# Fitting a minibinder to the antitoxin HigA

How does a small protein hold on to a surface that mixes charge with grease? This site on HigA, an HTH-type transcriptional regulator and antitoxin from Betaproteobacteria, offers acidic helices, nonpolar patches and a proline-rich loop bearing a tryptophan. The starting binder is a helical protein of 86 residues. Every structure and change in binding described here is predicted, not measured.

Target: MNLSDIASHWVALHETLGLGGPIRDEAHYAQLLEVVDQLMDDVPGLESGPMGALVDVLADRIREYEDRVHPWPAQPLAPHELLHELMVEHGLTQSQLPEVGAQSVVSAVLAGKRALNLRQVKALARRFGVSVEVFAG

Starting binder: SKEKNLKIVLEFLDLFKEEYNLTEEEERIYEEIRKEVESKKEKGEPVKTPRYLIKEIVEKASKGNKVLANLLRIAGKEFLAKYYSR

A model of the two together, with the target as the first chain:
Amino acid sequence: MNLSDIASHWVALHETLGLGGPIRDEAHYAQLLEVVDQLMDDVPGLESGPMGALVDVLADRIREYEDRVHPWPAQPLAPHELLHELMVEHGLTQSQLPEVGAQSVVSAVLAGKRALNLRQVKALARRFGVSVEVFAG
Amino acid sequence: SKEKNLKIVLEFLDLFKEEYNLTEEEERIYEEIRKEVESKKEKGEPVKTPRYLIKEIVEKASKGNKVLANLLRIAGKEFLAKYYSR
């Protein structure tokens, strides 16, 4: 494989799928959705071969476009606000969170005056049965 | 396809419901969201990806209950990461 062959194959992919840049518009997006759908339905062994690598590239371009035209909503509650709401839901007082510390520490955390450390975040996630990411802010 | 994408999103919602103990208010809003997703077969709208549909779910939840929306947002991102790693 020489540089001329590489360039020829890349140009072909760019002309066919627009892979030389981000997704341009809704028509290009729809095209790539269809290509991914067909690859995932019709090609066996995707995860171990070059067609799987192509799906990865396409999926990344699709994700970028969707995040650009339809961003994730902002996180509705900060970690300390979420902790407060979960305490209310579970009927917990500020003296009933040994995972965080004494009542005065819990009060400071809930007021947003003191951040949770990693150990506290992990313990709270375990207690409330939620992902660690919920409390990481 | 539209039907495949809706099935994936309903699978997400099923897994979410099994994993989280929702309050009565959260469950009511969850059920409204689920019914809306199930009804999309009849609207004739363009096909949307699971990522797009899950973002809409989080948007709708945040208008009703912010705890539910936070949980759905994080669970949705985690579900999609696993889905696209296949």

Each variant makes one replacement in the running best, which is initially the starting binder.

## E59D

Problem: How does predicted binding shift, if at all, with E59D?

Solution: It shifts downward. In the binder's third helix, E59 hydrogen-bonds to target H70 and rests against H70 and P73. Aspartate keeps the charge but is one carbon shorter, and it only grazes target P73, so lost reach is the likely cost. E59 stays.

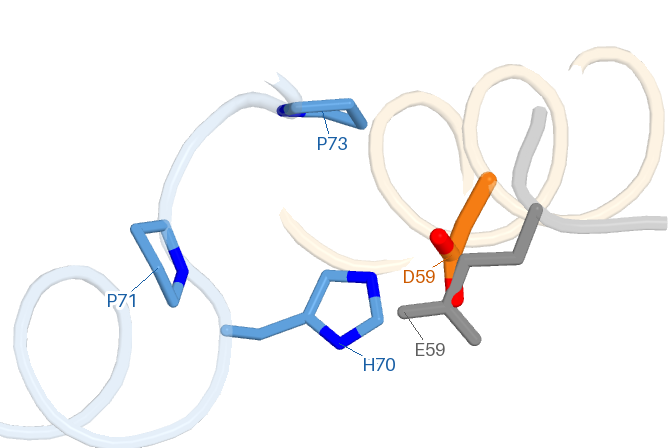
E59D near target H70, P71 and P73, with the old side chain gray, the new one orange and target residues blue. In every panel, a dashed line is a polar contact in that particular model; the text follows the consensus of the predictions, so the two can differ.

## N70T

Problem: What is the call on N70T: keep, cut or indifferent?

Solution: Keep; predicted binding improves. In the binder's fourth helix, N70 touches target P76 and hydrogen-bonds to the backbone of target L77. Threonine preserves that bond and lies against target Q75, L77 and L82. Its hydroxyl and methyl plausibly suit a spot where polar backbone adjoins leucines. T70 enters the running best.

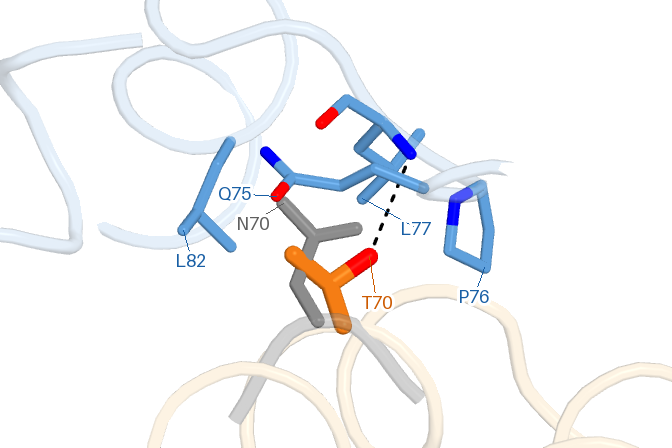
N70T with target Q75, P76, L77 and L82.

## K4E

Problem: Should the K4E variant bind worse than the running best?

Solution: No, it is predicted to bind about the same. K4, in the binder's first helix, by now only brushes target M40 and D41. Glutamate puts a like charge near D41, but this loose contact apparently matters little. K4 stays.

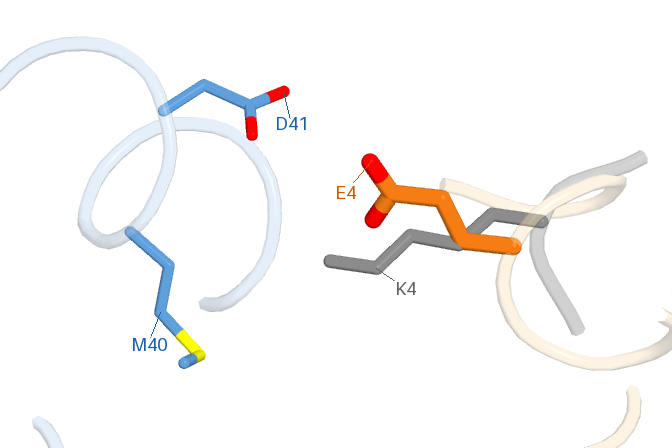
K4E beside target M40 and D41.

## R73I

Problem: Would ordering R73I give us a better binder?

Solution: Yes, a better one by prediction. R73, in the binder's fourth helix, lies along target W72 and Q75, hydrogen-bonding to Q75 and to the backbone of target P73. Isoleucine gives up those bonds and nestles against target A74, Q75 and P76, while binder N21 gains a backbone hydrogen bond with target G129. A compact, branched side chain may fit this loop better than a long, flexible one. I73 is carried forward.

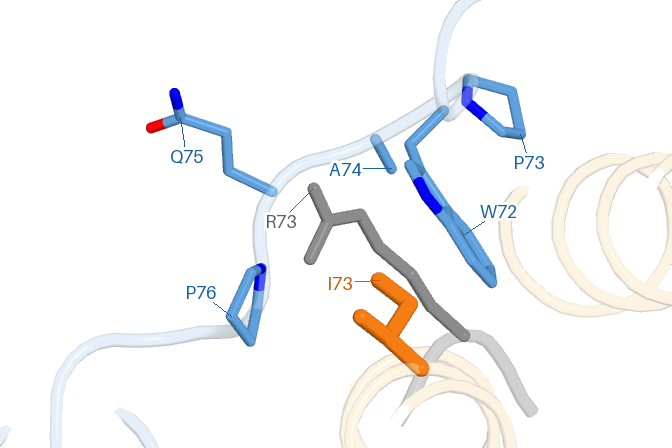
R73I against the target loop from W72 to P76.

## S62L

Problem: Which way, if any, does S62L move predicted binding?

Solution: It moves upward. S62, in the binder's third helix, scarcely reaches target A74. Leucine extends to target P73 and P76, and covering their nonpolar rings probably supplies the gain. L62 joins T70 and I73 in the running best.

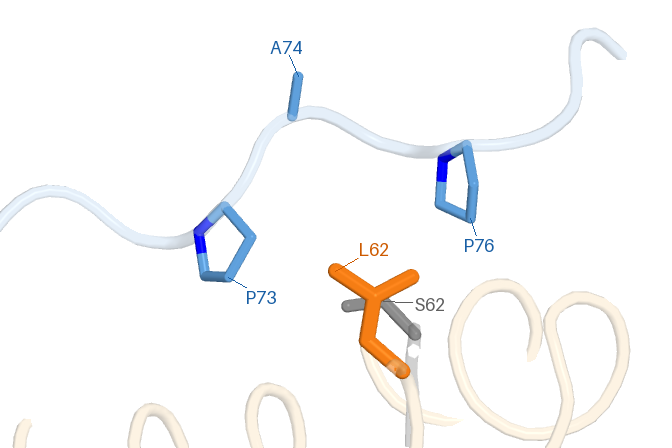
S62L with target P73, A74 and P76.

## K77R

Problem: Keep, cut or indifferent on K77R?

Solution: Indifferent; predicted binding is flat. K77, in the binder's fourth helix, leans on target W72. Arginine does likewise and adds a hydrogen bond to target Q75, but binder E59 and L62 lose touch with target P73. The gains and losses may cancel. K77 stays.

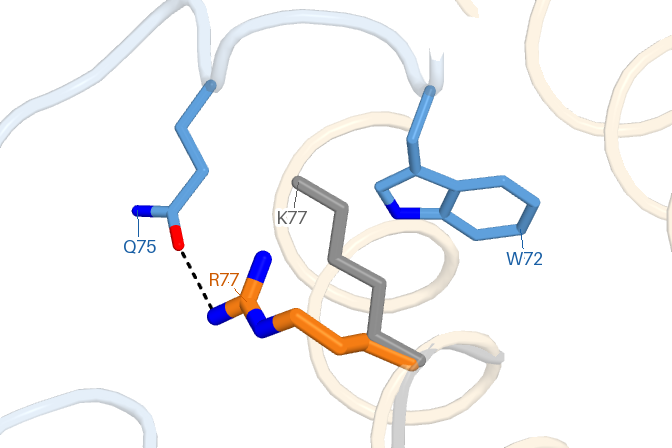
K77R beside target W72 and Q75.

## K2N

Problem: Should we expect K2N to bind worse than the running best?

Solution: No, the prediction is about the same. K2, in the binder's first helix, hydrogen-bonds through its backbone to target D37. Asparagine makes no lasting contact, while binder K4 gains a salt bridge to target D41. This end of the binder seems able to trade contacts cheaply. K2 stays.

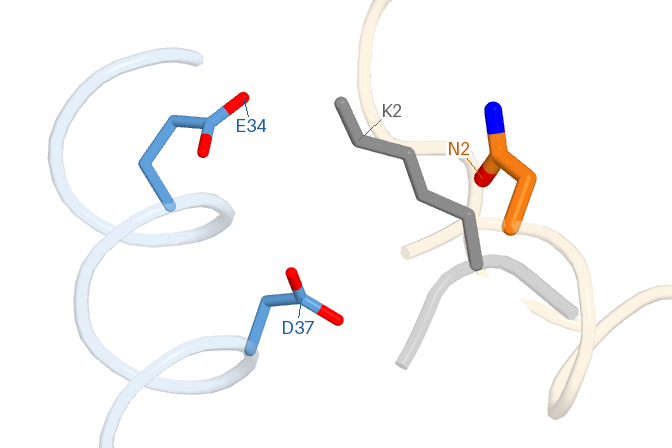
K2N near target E34 and D37.

## V47P

Problem: Would V47P be a better binder to order?

Solution: No, it is predicted to be equivalent. V47 sits in a binder loop against target L33, E34 and D37. Proline, also small and nonpolar, meets the same residues, which may explain the tie. Binder P46 also reaches target A30, to no evident benefit. V47 stays.

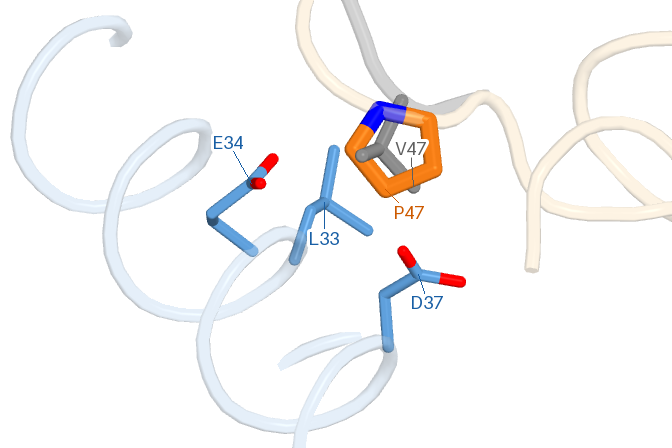
V47P against target L33, E34 and D37.

## E19I

Problem: How does predicted binding respond to E19I?

Solution: It doesn't shift. E19, in the binder's first helix, touches target S131, whereas isoleucine only skims target G129. The old contact appears dispensable, and the new nonpolar side chain finds little to cover. E19 stays.

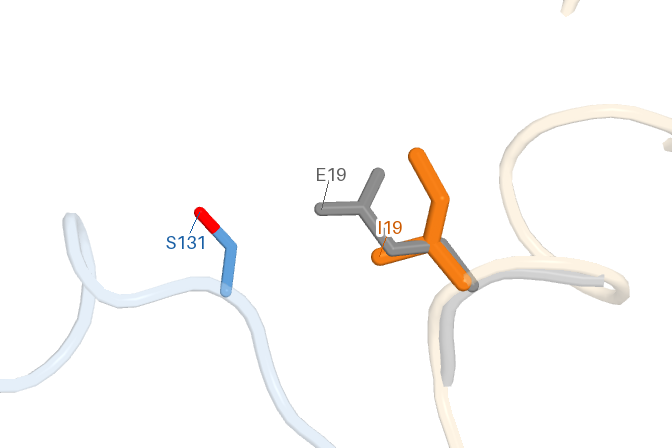
E19I near target S131.

## E26R

Problem: Is E26R one to keep, one to cut or a matter of indifference?

Solution: Cut; predicted binding worsens. E26, in the binder's second helix, sits near the like-charged target E89, and arginine turns that pairing into a salt bridge. However, binder T23 and V67 lose contact with E89, and binder Y20 leaves target V134. The bridge may cost more in surrounding fit than it returns. E26 stays.

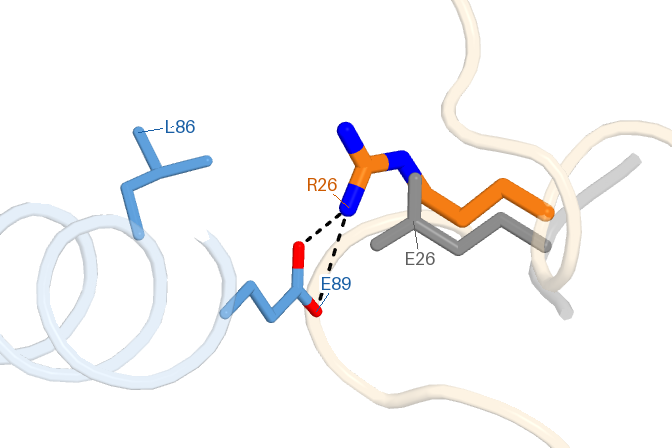
E26R with target L86 and E89.

## I73K

Problem: Should the I73K variant bind worse than the running best?

Solution: Yes, far worse, by prediction. In the running best, binder I73 now rests on target W72 and Q75. Lysine keeps W72 and hydrogen-bonds to the backbone of target P73, but loses Q75. Farther off, binder V47 parts from target E34 and D37. A long, flexible, charged side chain seems a poor substitute for isoleucine's compact shape. I73 stays.

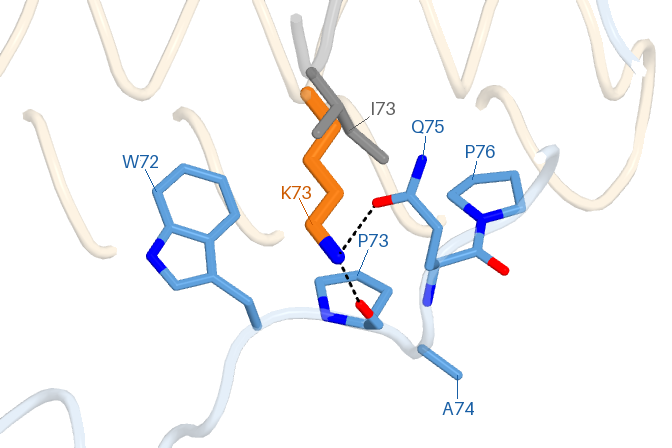
I73K against the target loop from W72 to P76.

## I73R

Problem: Would ordering I73R improve on the running best?

Solution: No, it is predicted to be a worse binder. Arginine keeps isoleucine's contacts with target W72 and Q75, adds A74, and recovers its hydrogen bonds to Q75 and the target P73 backbone. Meanwhile, binder Y20 loses target V134 and binder V47 loses target L33. The local bonds apparently do not repay a poorer overall fit. I73 stays.

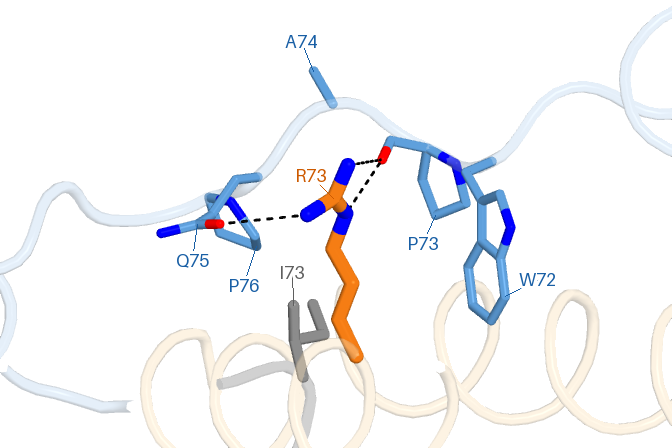
I73R with target W72, P73, A74, Q75 and P76.

## V67N

Problem: What happens to predicted binding with V67N?

Solution: It shifts downward. V67, in the binder's fourth helix, sits against target L82, E85 and E89. Asparagine hydrogen-bonds to E85 but lets go of the others, and binder Y20 leaves target V130, S131 and V134. The polar bond probably cannot replace the lost nonpolar contact. V67 stays.

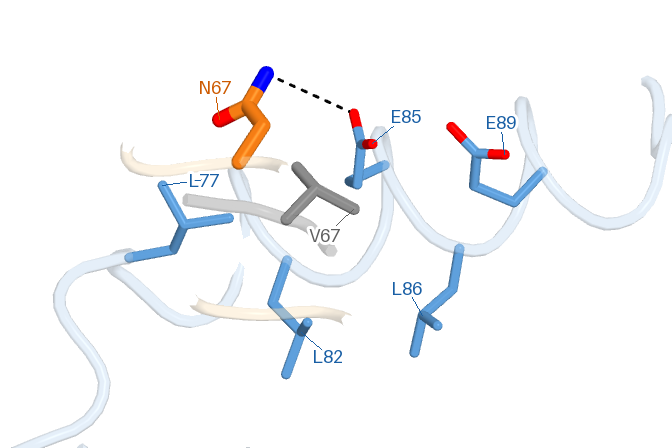
V67N among target L77, L82, E85, L86 and E89.

## K55M

Problem: What is the call on K55M: keep, cut or indifferent?

Solution: Cut; predicted binding worsens. From the binder's third helix, K55 runs along target H70, P71 and W72. Methionine retains only W72. Lysine may suit this stretch because its carbon chain can lie on the rings while its charged tip complements the acidic surroundings. K55 stays.

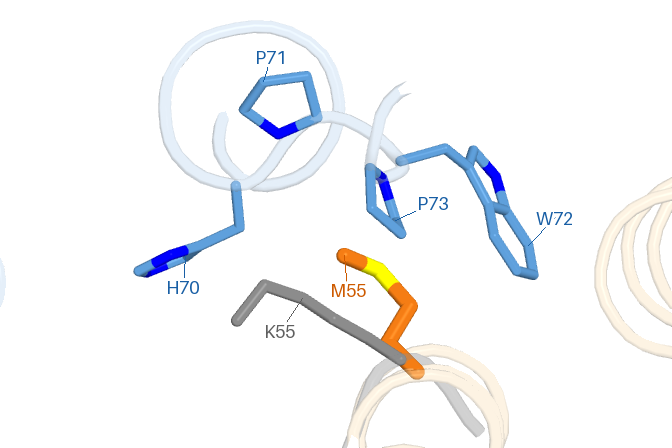
K55M with target H70, P71, W72 and P73.

## I73M

Problem: Is I73M expected to bind worse than the running best?

Solution: Yes, it is predicted to be worse. Methionine keeps isoleucine's contacts with target W72 and Q75 and adds target P73 and P76, though binder Y20 loses target V134. Being nonpolar is apparently not enough. Methionine, lysine and arginine are all long and flexible, which points to isoleucine's short, branched shape as its advantage. I73 stays.

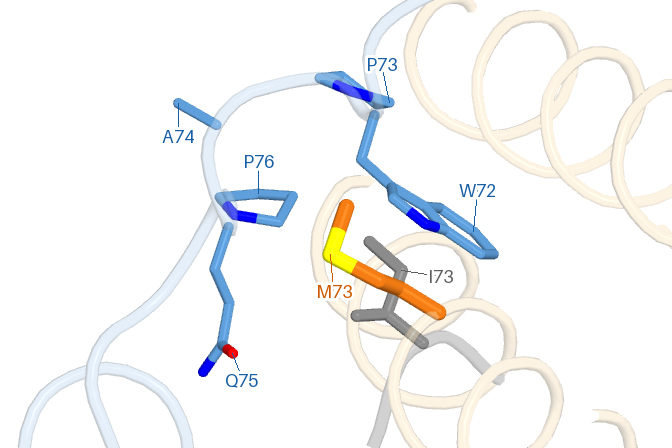
I73M along the target loop from W72 to P76.

## K2R

Problem: Would ordering K2R give us a better binder?

Solution: No, an equivalent one by prediction. Arginine keeps binder K2's backbone hydrogen bond to target D37 and adds salt bridges to target E34 and D37. Since asparagine also ties here, the side chain seems unimportant, perhaps because water competes for charges at the end of a chain. K2 stays.

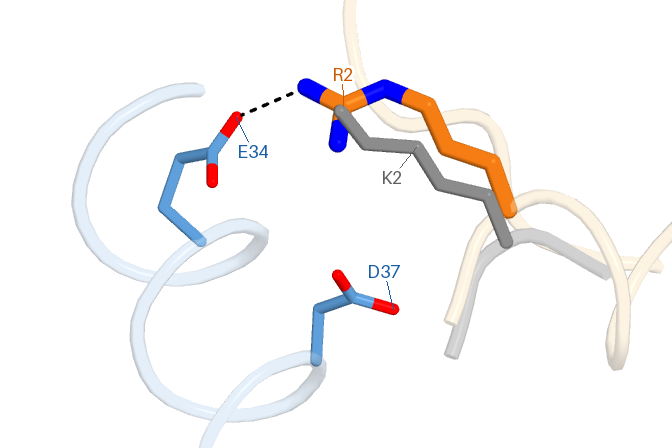
K2R beside target E34 and D37.

## G76Y

Problem: How does predicted binding shift, if at all, with G76Y?

Solution: It shifts downward. G76, in the binder's fourth helix, hardly meets target W72. Tyrosine makes firm contact with it, but binder V47 loses target L33 and E34, and binder R51 ends up near the like-charged target R63. The bulky ring may nudge the binder out of position. G76 stays.

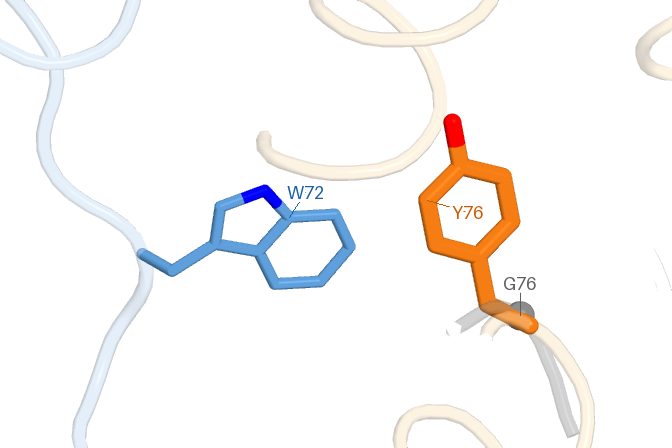
G76Y next to target W72.

## L80Q

Problem: Keep, cut or indifferent on L80Q?

Solution: Cut; predicted binding worsens. L80, in the binder's fourth helix, lies against target W72. Glutamine hydrogen-bonds to target E66 and D67 instead, and binder S1 loses its backbone bonds to target D37 and D41. Removing a nonpolar partner from the tryptophan is the likely cost. L80 stays.

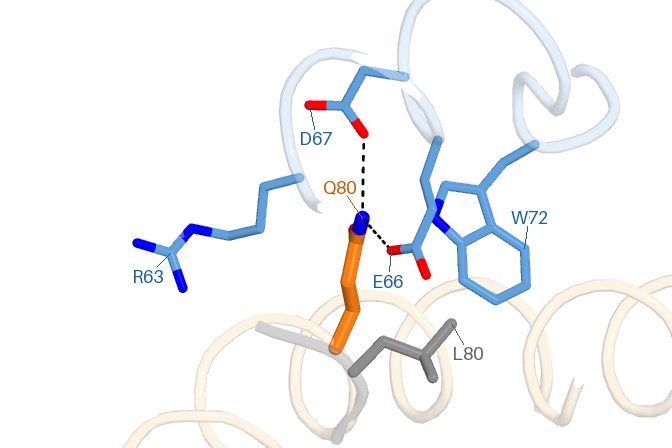
L80Q with target R63, E66, D67 and W72, the old binder superimposed on the new pose.

## L71M

Problem: Should the L71M variant bind worse than the running best?

Solution: No, it is predicted to bind about the same. L71, in the binder's fourth helix, contacts target L82 and V134, while methionine only grazes target V130. Binder T70 regains a hydrogen bond to the backbone of target L77, but the contacts do not clearly explain the tie. L71 stays.

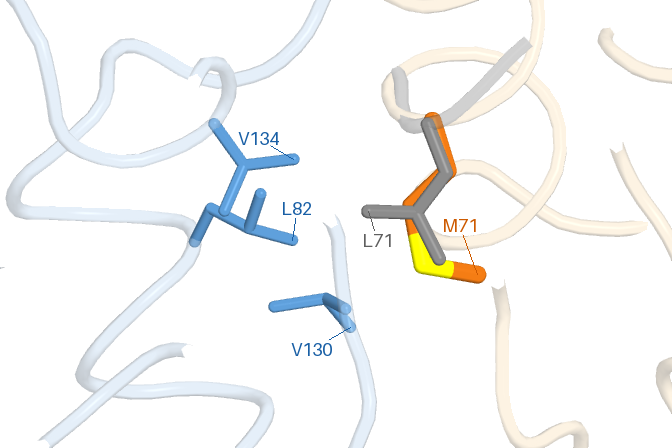
L71M with target L82, V130 and V134.

## The resulting design

The overall best carries S62L/N70T/R73I. It is predicted to bind far better than the starting binder, with a confidently modelled interface.

Final binder: SKEKNLKIVLEFLDLFKEEYNLTEEEERIYEEIRKEVESKKEKGEPVKTPRYLIKEIVEKALKGNKVLATLLIIAGKEFLAKYYSR

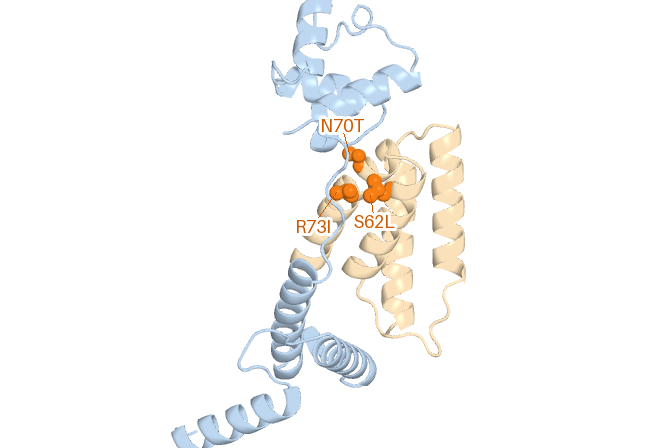
The final complex, with the target pale blue, the binder pale orange and side chains that differ from the start as orange spheres.

## What this target wants

The predictions favor a close fit between the binder's third and fourth helices and the target loop from H70 to L77. On the binder, they favor leucine at 62 to cover the target's prolines, threonine at 70 beside target L77, and compact, branched isoleucine at 73 over arginine, lysine or methionine.

Around that core, they favor keeping binder L80 nonpolar against target W72, V67 nonpolar against target L82, and G76 small. Binder K55 and E59 appear to need their reach along the loop, and K55 perhaps its charge too. The replacements tried at binder positions 2, 4, 19, 47, 71 and 77 make little predicted difference.

The predictions discourage trading snug nonpolar contact for hydrogen bonds, or adding bulk merely to touch target W72. Although the site is acidic, new salt bridges from binder positions 2 and 26 bring no predicted gain, so a new contact is best judged by what happens to the rest of the interface.